# Fitting a Minibinder to a Bacterial Clan AA Aspartic Protease

The target protease: MIRGEEKSMGRFSVEIDLANDGDLVRASASLITPDQVRRERVRGVVDSGATRLVIPEAVARRLGLEMSGTTQVRYADGRLAVRPIARRISLSYGGRESVFNAIVEPGRESVLIGAIVMEDLDLLIDCTGQRLVPRDPKQIISEVE

The starting binder, a helical protein of 85 residues: SEEEAYERLADILNNGSLEEYIKALKEFAKKEIEKAGYKPLDYNSPRIQRLLRRALIRELKNTDDYEEMIEVAKRLVEKLKRIAQ

Predicted structure:
């Protein structure tokens, strides 16, 4: 279920940097210039109750992300919808970066940061500080596993 | 039914938390392992917990289709069964 934008204990927003990973690859191959890479700094709601990354349709369009495939989502009122998937989104936070796919949702204002992003970037929720923090940067060997 | 259990797992993957998914997956796999007569797993083992989480994250980053999510669940259950065997 994609949870609505209702507040819950442990939900807060952070600033993240998104980029079209295809543009990054093309820029590294000198097919486009670095300033042609589509990027956005956006607000993302951290939600430990969500699994997937969800992005607003407007953000996906501005980033020019490939939209292919669909998935089924359930809203809080029990309705089902089929949503497109945006692919190869580079997401950066706190000096950590990885590439994700995301569910695209019309009418959404902010990104929803689910557990896959936090697990892959090895980030923990600091509810008191309202931020994401590295699990333990001193133990990089355990992060390579 | 078995098929209904996998469909519920795929639904949790799309609509619930990662912790809800892992809990549901373990409960279903435990039943399947008991039915097969295999040894129960030690879910408190750090090695098994790390193996399961890493396998799940790898699958989920590349899985976006509902039918693929059902297959992810099947592969993870079979992995747990082989460990228990």
């Amino acid at each position: 279920m994609i949870r609505g934008e209702e507040k819950s204990m442990g939900r807060f927003s952070v600033e993240i940097d998104l980029a079209n990973d295809g543009d990054l690859v093309r820029a590294s191959a000198s097919l486009i210039t670095p300033d042609q890479v589509r990027r956005e700094r956006v607000r993302g709601v951290v939600d430990s109750g969500a699994t997937r990354l969800v992005i607003p349709e407007a953000v996906a369009r501005r980033l020019g992300l490939e939209m292919s495939g669909t998935t089924q989502v359930r809203y809080a009122d029990g309705r089902l919808a089929v949503r497109p998937i945006a692919r190869r989104i580079s997401l950066s936070y706190g000096g950590r970066e990885s590439v994700f796919n995301a569910i695209v949702e019309p009418g959404r204002e902010s990104v929803l940061i689910g557990a896959i992003v936090m697990e892959d970037l090895d980030l923990l929720i600091d509810c008191t500080g309202q931020r994401l923090v590295p699990r333990d940067p001193k133990q990089i060997i355990s992060e390579v596993e | 039914s078995e098929e209904e259990a996998y469909e519920r797992l795929a639904d949790i993957l799309n609509n619930g938390s990662l912790e809800e998914y892992i809990k549901a997956l373990k409960e279903f796999a435990k039943k399947e392992i008991e039915k097969a007569g295999y040894k129960p797993l030690d879910y408190n083992s750090p090695r098994i917990q790390r193996l399961l989480r890493r396998a799940l994250i790898r699958e989920l980053k590349n899985t976006d289709d509902y039918e693929e999510m059902i297959e992810v669940a099947k592969r993870l259950v079979e992995k747990l069964k082989r460990i228990a065997q």

The binder met the site in two places. Its first helix and the following loop lay against target G49, T51, R52 and the strand from T71 to R74. Its third helix covered target I116 and the acidic pair E119 and D120, while binder D64, in the next loop, reached target I85, R87 and N101.

All structures and outcomes here were computed, so each gain or loss in binding is a prediction and not a measurement. Each variant was made from, and compared with, the best design up to that point, called the working design.

## The first and third helices

The first change was L13->A, in helix 1, where leucine only grazed target T51 and R52. Predicted binding was improved, and the variant became the working design. Alanine touched the same residues just as lightly, but the backbone of binder L60 gained a hydrogen bond to target R52. The smaller side chain may have let neighboring groups settle against the target.

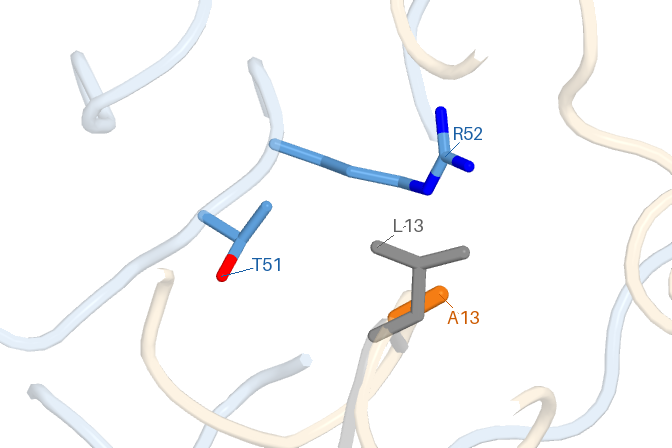
L13->A beside target T51 and R52, with the old side chain in gray, the new one in orange and target residues in blue. The close-ups each come from a single predicted structure, whose polar contacts are dashed; the text follows the consensus of the predictions, so the two can differ.

In A13->Y + S17->M, the alanine had lain near target T51 and R52, and the loop serine had brushed target R3, G49 and T51. The pair was predicted to be harmful and was dropped. Tyrosine rested on target T51, but the binder shifted, losing the new L60 hydrogen bond and the contact of its L18 with target A115. Added bulk at either position could have been responsible.

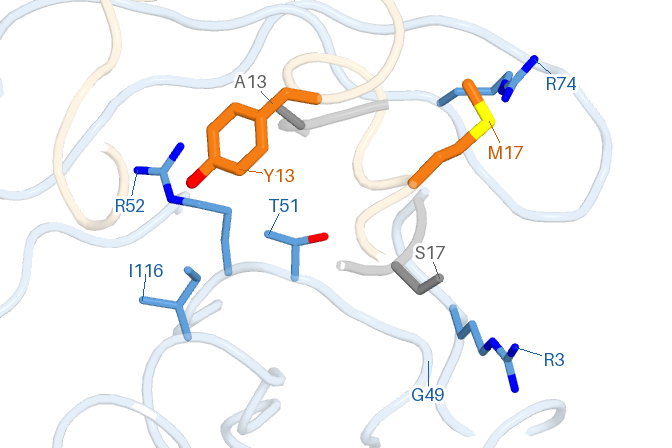
A13->Y + S17->M with target R3, G49, T51 and R52.

E20->D + I57->P altered a helix 2 glutamate in light contact with target R3 and a helix 3 isoleucine lying on target I116 and E119. Predicted binding was reduced, and neither change was kept. The binder could not be placed reliably on the target. Proline, which lacks a backbone amide hydrogen, may have disrupted helix 3.

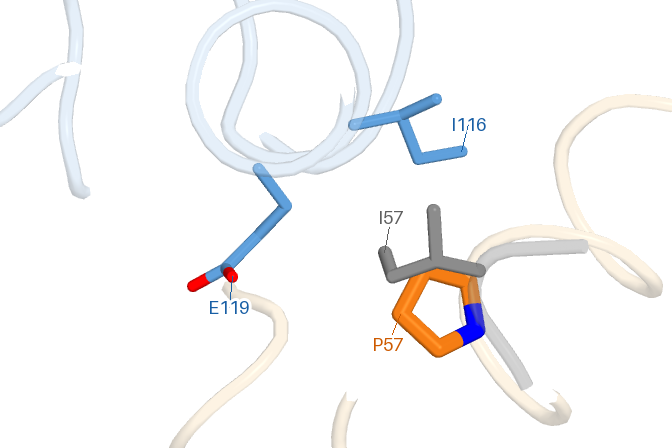
I57->P with target I116 and E119.

## The end of helix 3 and its loop

D64->W replaced a loop aspartate that formed salt bridges with target R52 and R87, touched I85 and hydrogen-bonded to N101. This change improved predicted binding and was carried forward. In a shifted pose, tryptophan spread across target R52, T71, I85, N101, A102 and I103. Burial of this partly nonpolar surface probably outweighed the lost charge pairs.

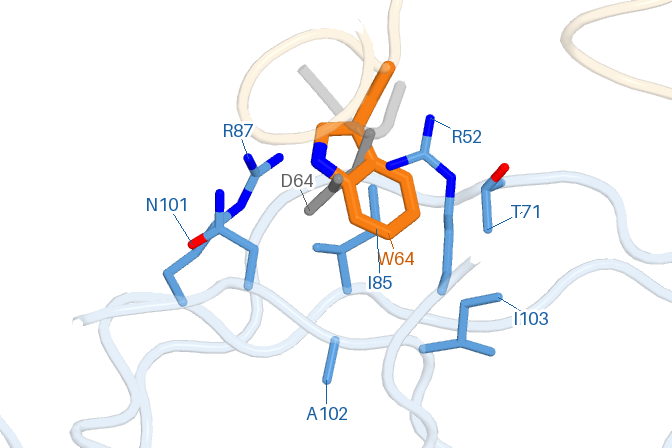
D64->W among target R52, T71, I85, R87, N101 and I103.

I57->V + W64->Y exchanged that tryptophan along with the isoleucine, which now touched target A115, I116 and E119. The combination was predicted to be helpful and became the working design. Valine touched only target E119, while tyrosine kept most of the ring contacts and added hydrogen bonds to target T71 and the N101 backbone. As the binder moved, its D11 paired with target R74 and its N14 bonded to target R52 and T71. Either change might have allowed this better polar fit.

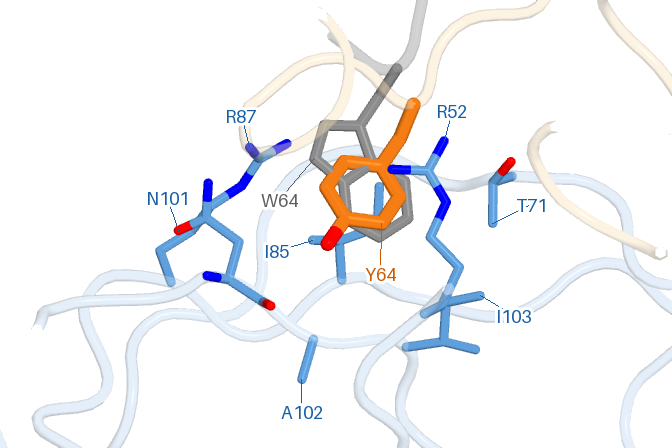
W64->Y among target R52, T71, I85, N101 and I103.

Next came L60->I, at a helix 3 leucine whose backbone bonded to target R52. Predicted binding was sharply reduced, so leucine stayed. Isoleucine kept the bond and reached target I116, but binder N14 and G16 lost hydrogen bonds to target T71, Q72 and T51. In this setting, branching close to the backbone may have disturbed the other half of the interface.

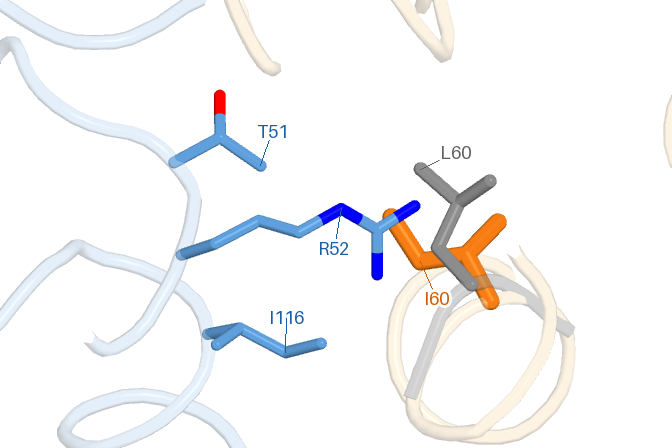
L60->I with target T51, R52 and I116.

T63->V removed the hydroxyl from a loop threonine that also bonded to target R52 through its backbone. Predicted binding was essentially unchanged, and the working design stood. Valine made the same bond, suggesting that the hydroxyl contributed little.

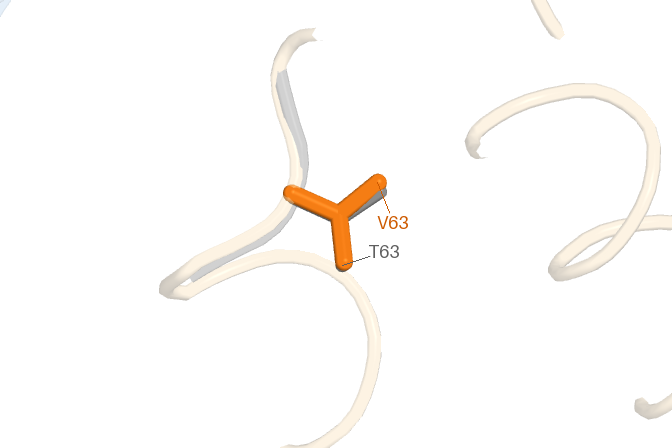
T63->V, with no target residue near enough to be drawn.

## Contacts along the target's strands

D11->N + I12->T + A13->S + Y64->E changed the loop tyrosine and three helix 1 residues. Of these, D11 paired with target R74, I12 brushed target T51, and A13 lay near target T51 and R52. The variant was predicted to be very harmful and was discarded. Binder N11 and T12 made no lasting contact, and S13 remained peripheral. Glutamate paired with target R52 and R87 but lost the ring's contacts with T71 and I103. Losses in both regions probably contributed.

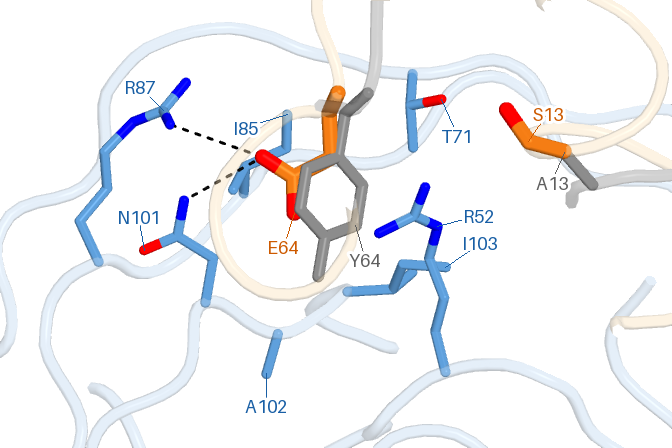
Y64->E + A13->S with target R52, T71, I85, R87 and N101.

E32->K + Y64->D combined a helix 2 position away from the interface with the tyrosine covering target R52, T71, I85, N101 and I103. Predicted binding was greatly reduced, and the pair was rejected. Lysine made no contact, while aspartate touched target I85 and paired with R87. Loss of the ring's broad packing was the likelier cause.

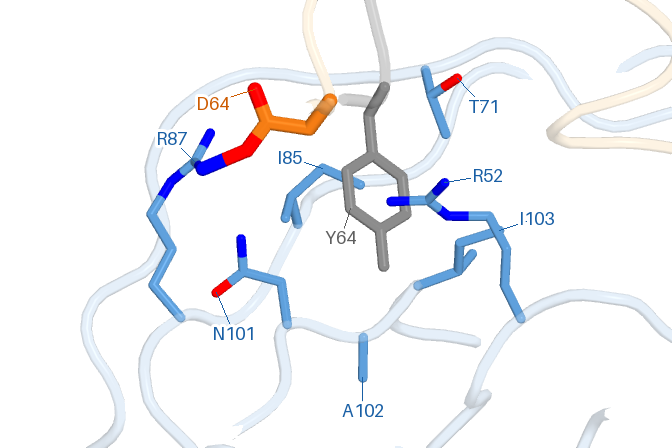
Y64->D with target I85, R87, N101 and I103.

Y64->D + V72->A joined the same loop change to one at a helix 4 valine that did not touch the target. This too was predicted to be very harmful, and tyrosine remained. Aspartate paired with target R87 and bonded to T71 and N101, but binder L60 and N62 lost hydrogen bonds. In this background, polar contacts apparently could not replace the ring.

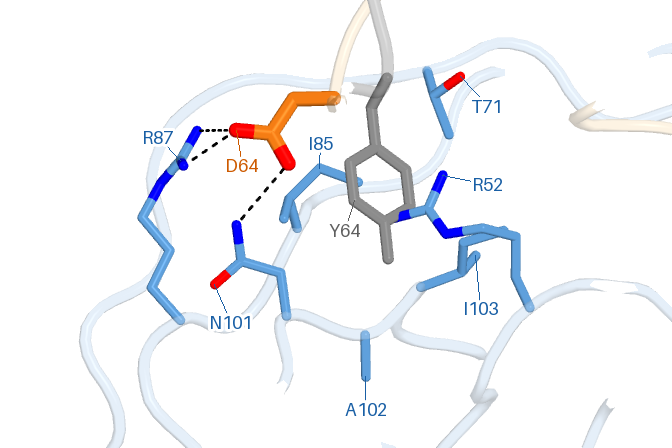
Y64->D with target T71, I85, R87 and N101.

D11->E + A13->L lengthened both the partner of target R74 and the alanine beside target T51 and R52. A large reduction in predicted binding ruled the variant out. Neither new residue held a contact, the pose moved, and binder N14 lost its bonds to target R52, T71 and Q72. Glutamate conserved the charge but perhaps not the geometry, and leucine may have added crowding.

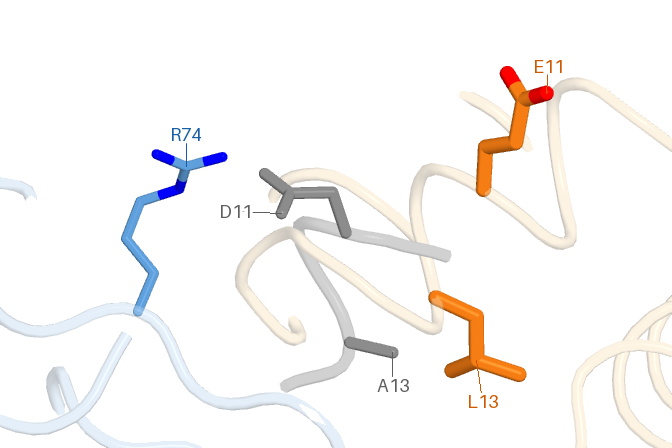
D11->E + A13->L with target R74.

In E59->Q + T63->V + Y64->D + A73->G, the first and last positions, in helices 3 and 4, had no target partners. The threonine backbone bonded to target R52, and the tyrosine covered the strand surface. Predicted binding was improved, and all four changes entered the working design. Aspartate paired with target R87, and both it and the valine backbone bonded to target N101. Elsewhere, binder N14, S17 and L60 gained contacts with target I103, T51 and I116, respectively. The accompanying changes may have reseated the loop to suit aspartate, although none could be credited individually.

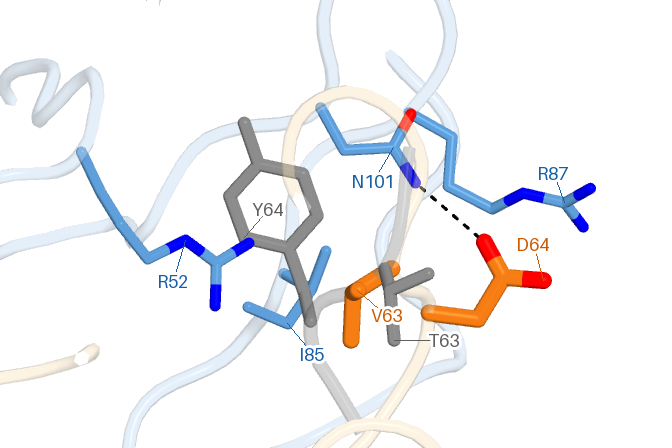
T63->V + Y64->D with target R52, I85, R87 and N101, the old binder overlaid on the new pose.

D65->E extended a loop aspartate that lightly touched target T70. Predicted binding was strongly reduced, and aspartate was retained. Glutamate reached target G69, but the binder shifted and its K61 lost a backbone hydrogen bond with target N101. The recent gains at binder N14 and S17 also vanished, suggesting that the longer side chain pulled the interface out of alignment.

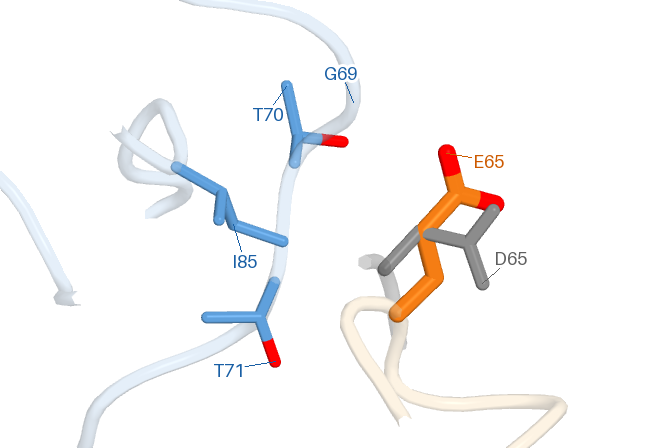
D65->E with target G69, T70, T71 and I85.

E7->R + A13->L changed a helix 1 glutamate without target contacts and the alanine near target T51 and R52. Predicted to be very harmful, the pair was set aside. Arginine found no partner and leucine added no firm contact, while binder N14, S17 and Y66 lost interactions with target I103, T51 and T70. The result again suggested that position 13 suited a small residue.

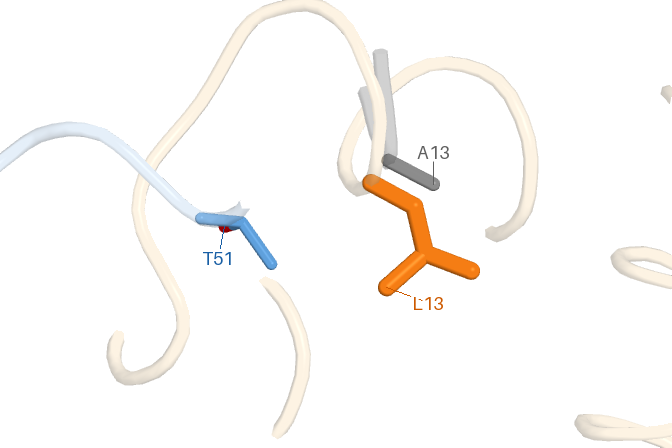
A13->L beside target T51.

## Helix 3 and the adjoining surface

L60->I + R75->E altered the leucine now resting on target I116 and a helix 4 arginine with no steady partner. The pair was predicted to be harmless, but brought no gain and was not kept. Isoleucine touched target T51 and R52 as well as I116, so broader contact did not ensure an advantage.

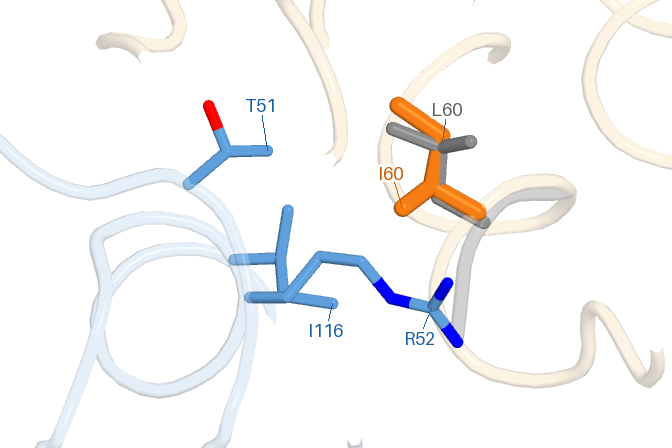
L60->I against target T51, R52 and I116.

V57->R placed a positive charge where valine lay against target I116, E119 and D120. Predicted binding stayed about the same, and valine was kept. Arginine touched both acidic residues without forming a salt bridge and lost contact with target I116. Any electrostatic benefit may have been offset by poorer nonpolar packing.

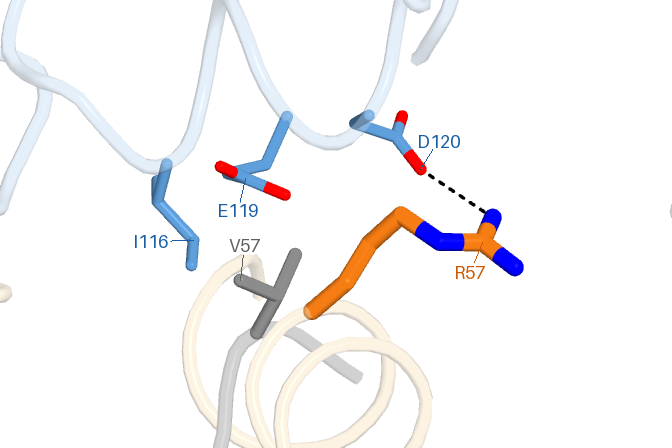
V57->R with target I116, E119 and D120.

A55->S + L60->I changed a helix 3 alanine outside the interface together with the leucine on target I116. Predicted binding was improved, and both changes were adopted. Serine made no target contact, while isoleucine again lay against target T51, R52 and I116. These contacts did not explain why this pairing fared better than the previous one containing isoleucine.

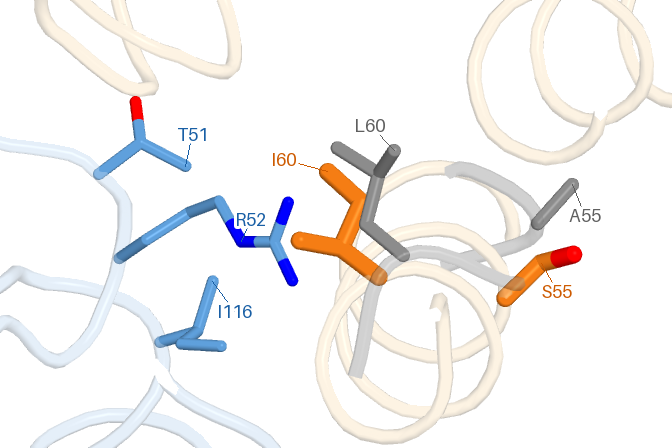
A55->S + L60->I with target T51, R52 and I116.

V57->N + K61->R + D65->L + Y66->H ran from helix 3 into helix 4. The valine touched target I116, E119 and D120, and the lysine engaged target S98, F100, N101 and D120. The aspartate skimmed target T70 and T71, while the tyrosine lay along target T70 to Q72. Predicted binding was severely reduced, and the variant was dropped. No dependable model of the complex emerged, so the damage could not be traced to any one change.

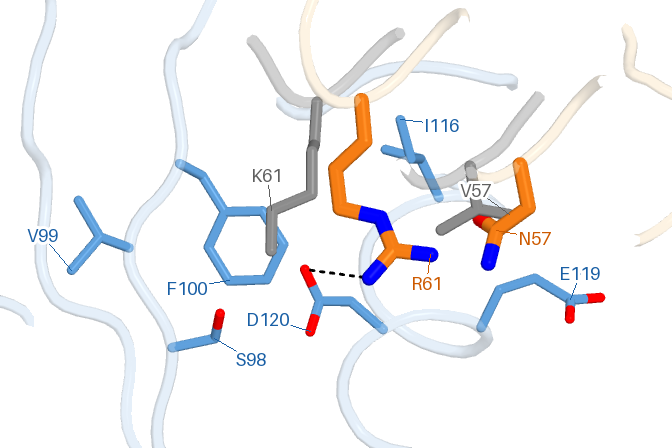
V57->N + K61->R with target S98, F100, I116, E119 and D120.

D64->F replaced the loop aspartate paired with target R87. The change was predicted to be very harmful, and aspartate stayed. Phenylalanine covered target R52, T71, I85 and N101, but the salt bridge was gone, the pose shifted, and binder N14 lost its bonds to target T71 and Q72. The remodeled loop may no longer have accommodated a ring, or phenylalanine may have lacked a useful polar group of the earlier aromatics.

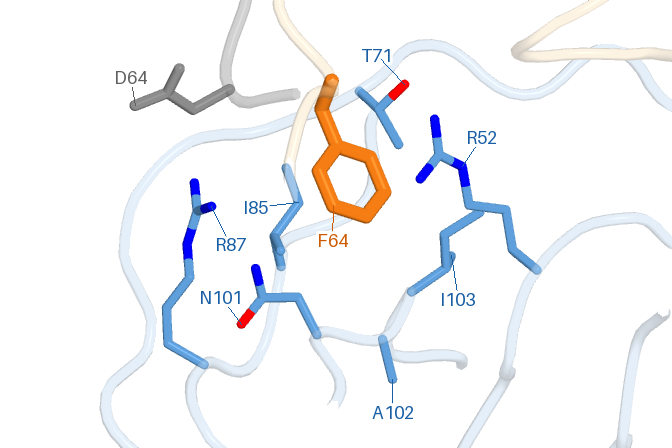
D64->F with target R52, T71, I85, R87 and N101, the old binder overlaid on the new pose.

## The whole interface

The best design carried L13->A + A55->S + I57->V + E59->Q + L60->I + T63->V + A73->G, and its predicted binding was greatly improved over the start.

Its sequence: SEEEAYERLADIANNGSLEEYIKALKEFAKKEIEKAGYKPLDYNSPRIQRLLRRSLVRQIKNVDDYEEMIEVGKRLVEKLKRIAQ

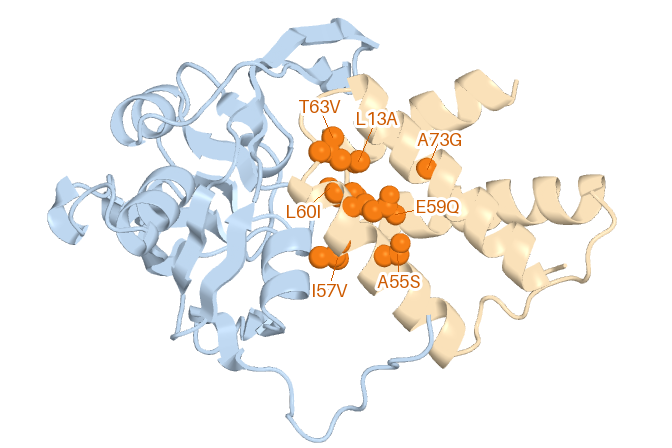
The final complex, with the target in pale blue, the binder in pale orange and side chains that differ from the start as orange spheres.

Around helix 1, the predictions favored alanine at binder position 13, aspartate at 11 facing target R74, and asparagine at 14 bonding to target R52, T71 and Q72. The backbone of binder residues 16 to 18 held target T51. Along helix 3, they favored a compact nonpolar residue at 57 and leucine or, depending on the background, isoleucine at 60, both over target I116. The best design also retained binder K61 against target D120 and binder Y66 along target T70 to Q72, although neither was varied alone.

Binder position 64 depended on its surroundings. Tryptophan or tyrosine was favored in the original loop, whereas aspartate paired with target R87 was favored once V63 and its companion changes were present. The predictions argued against bulk at 13, a longer acid at 65 and, less directly, proline in helix 3. They also repeatedly disfavored gaining a local contact at the expense of the hydrogen bonds around binder N14.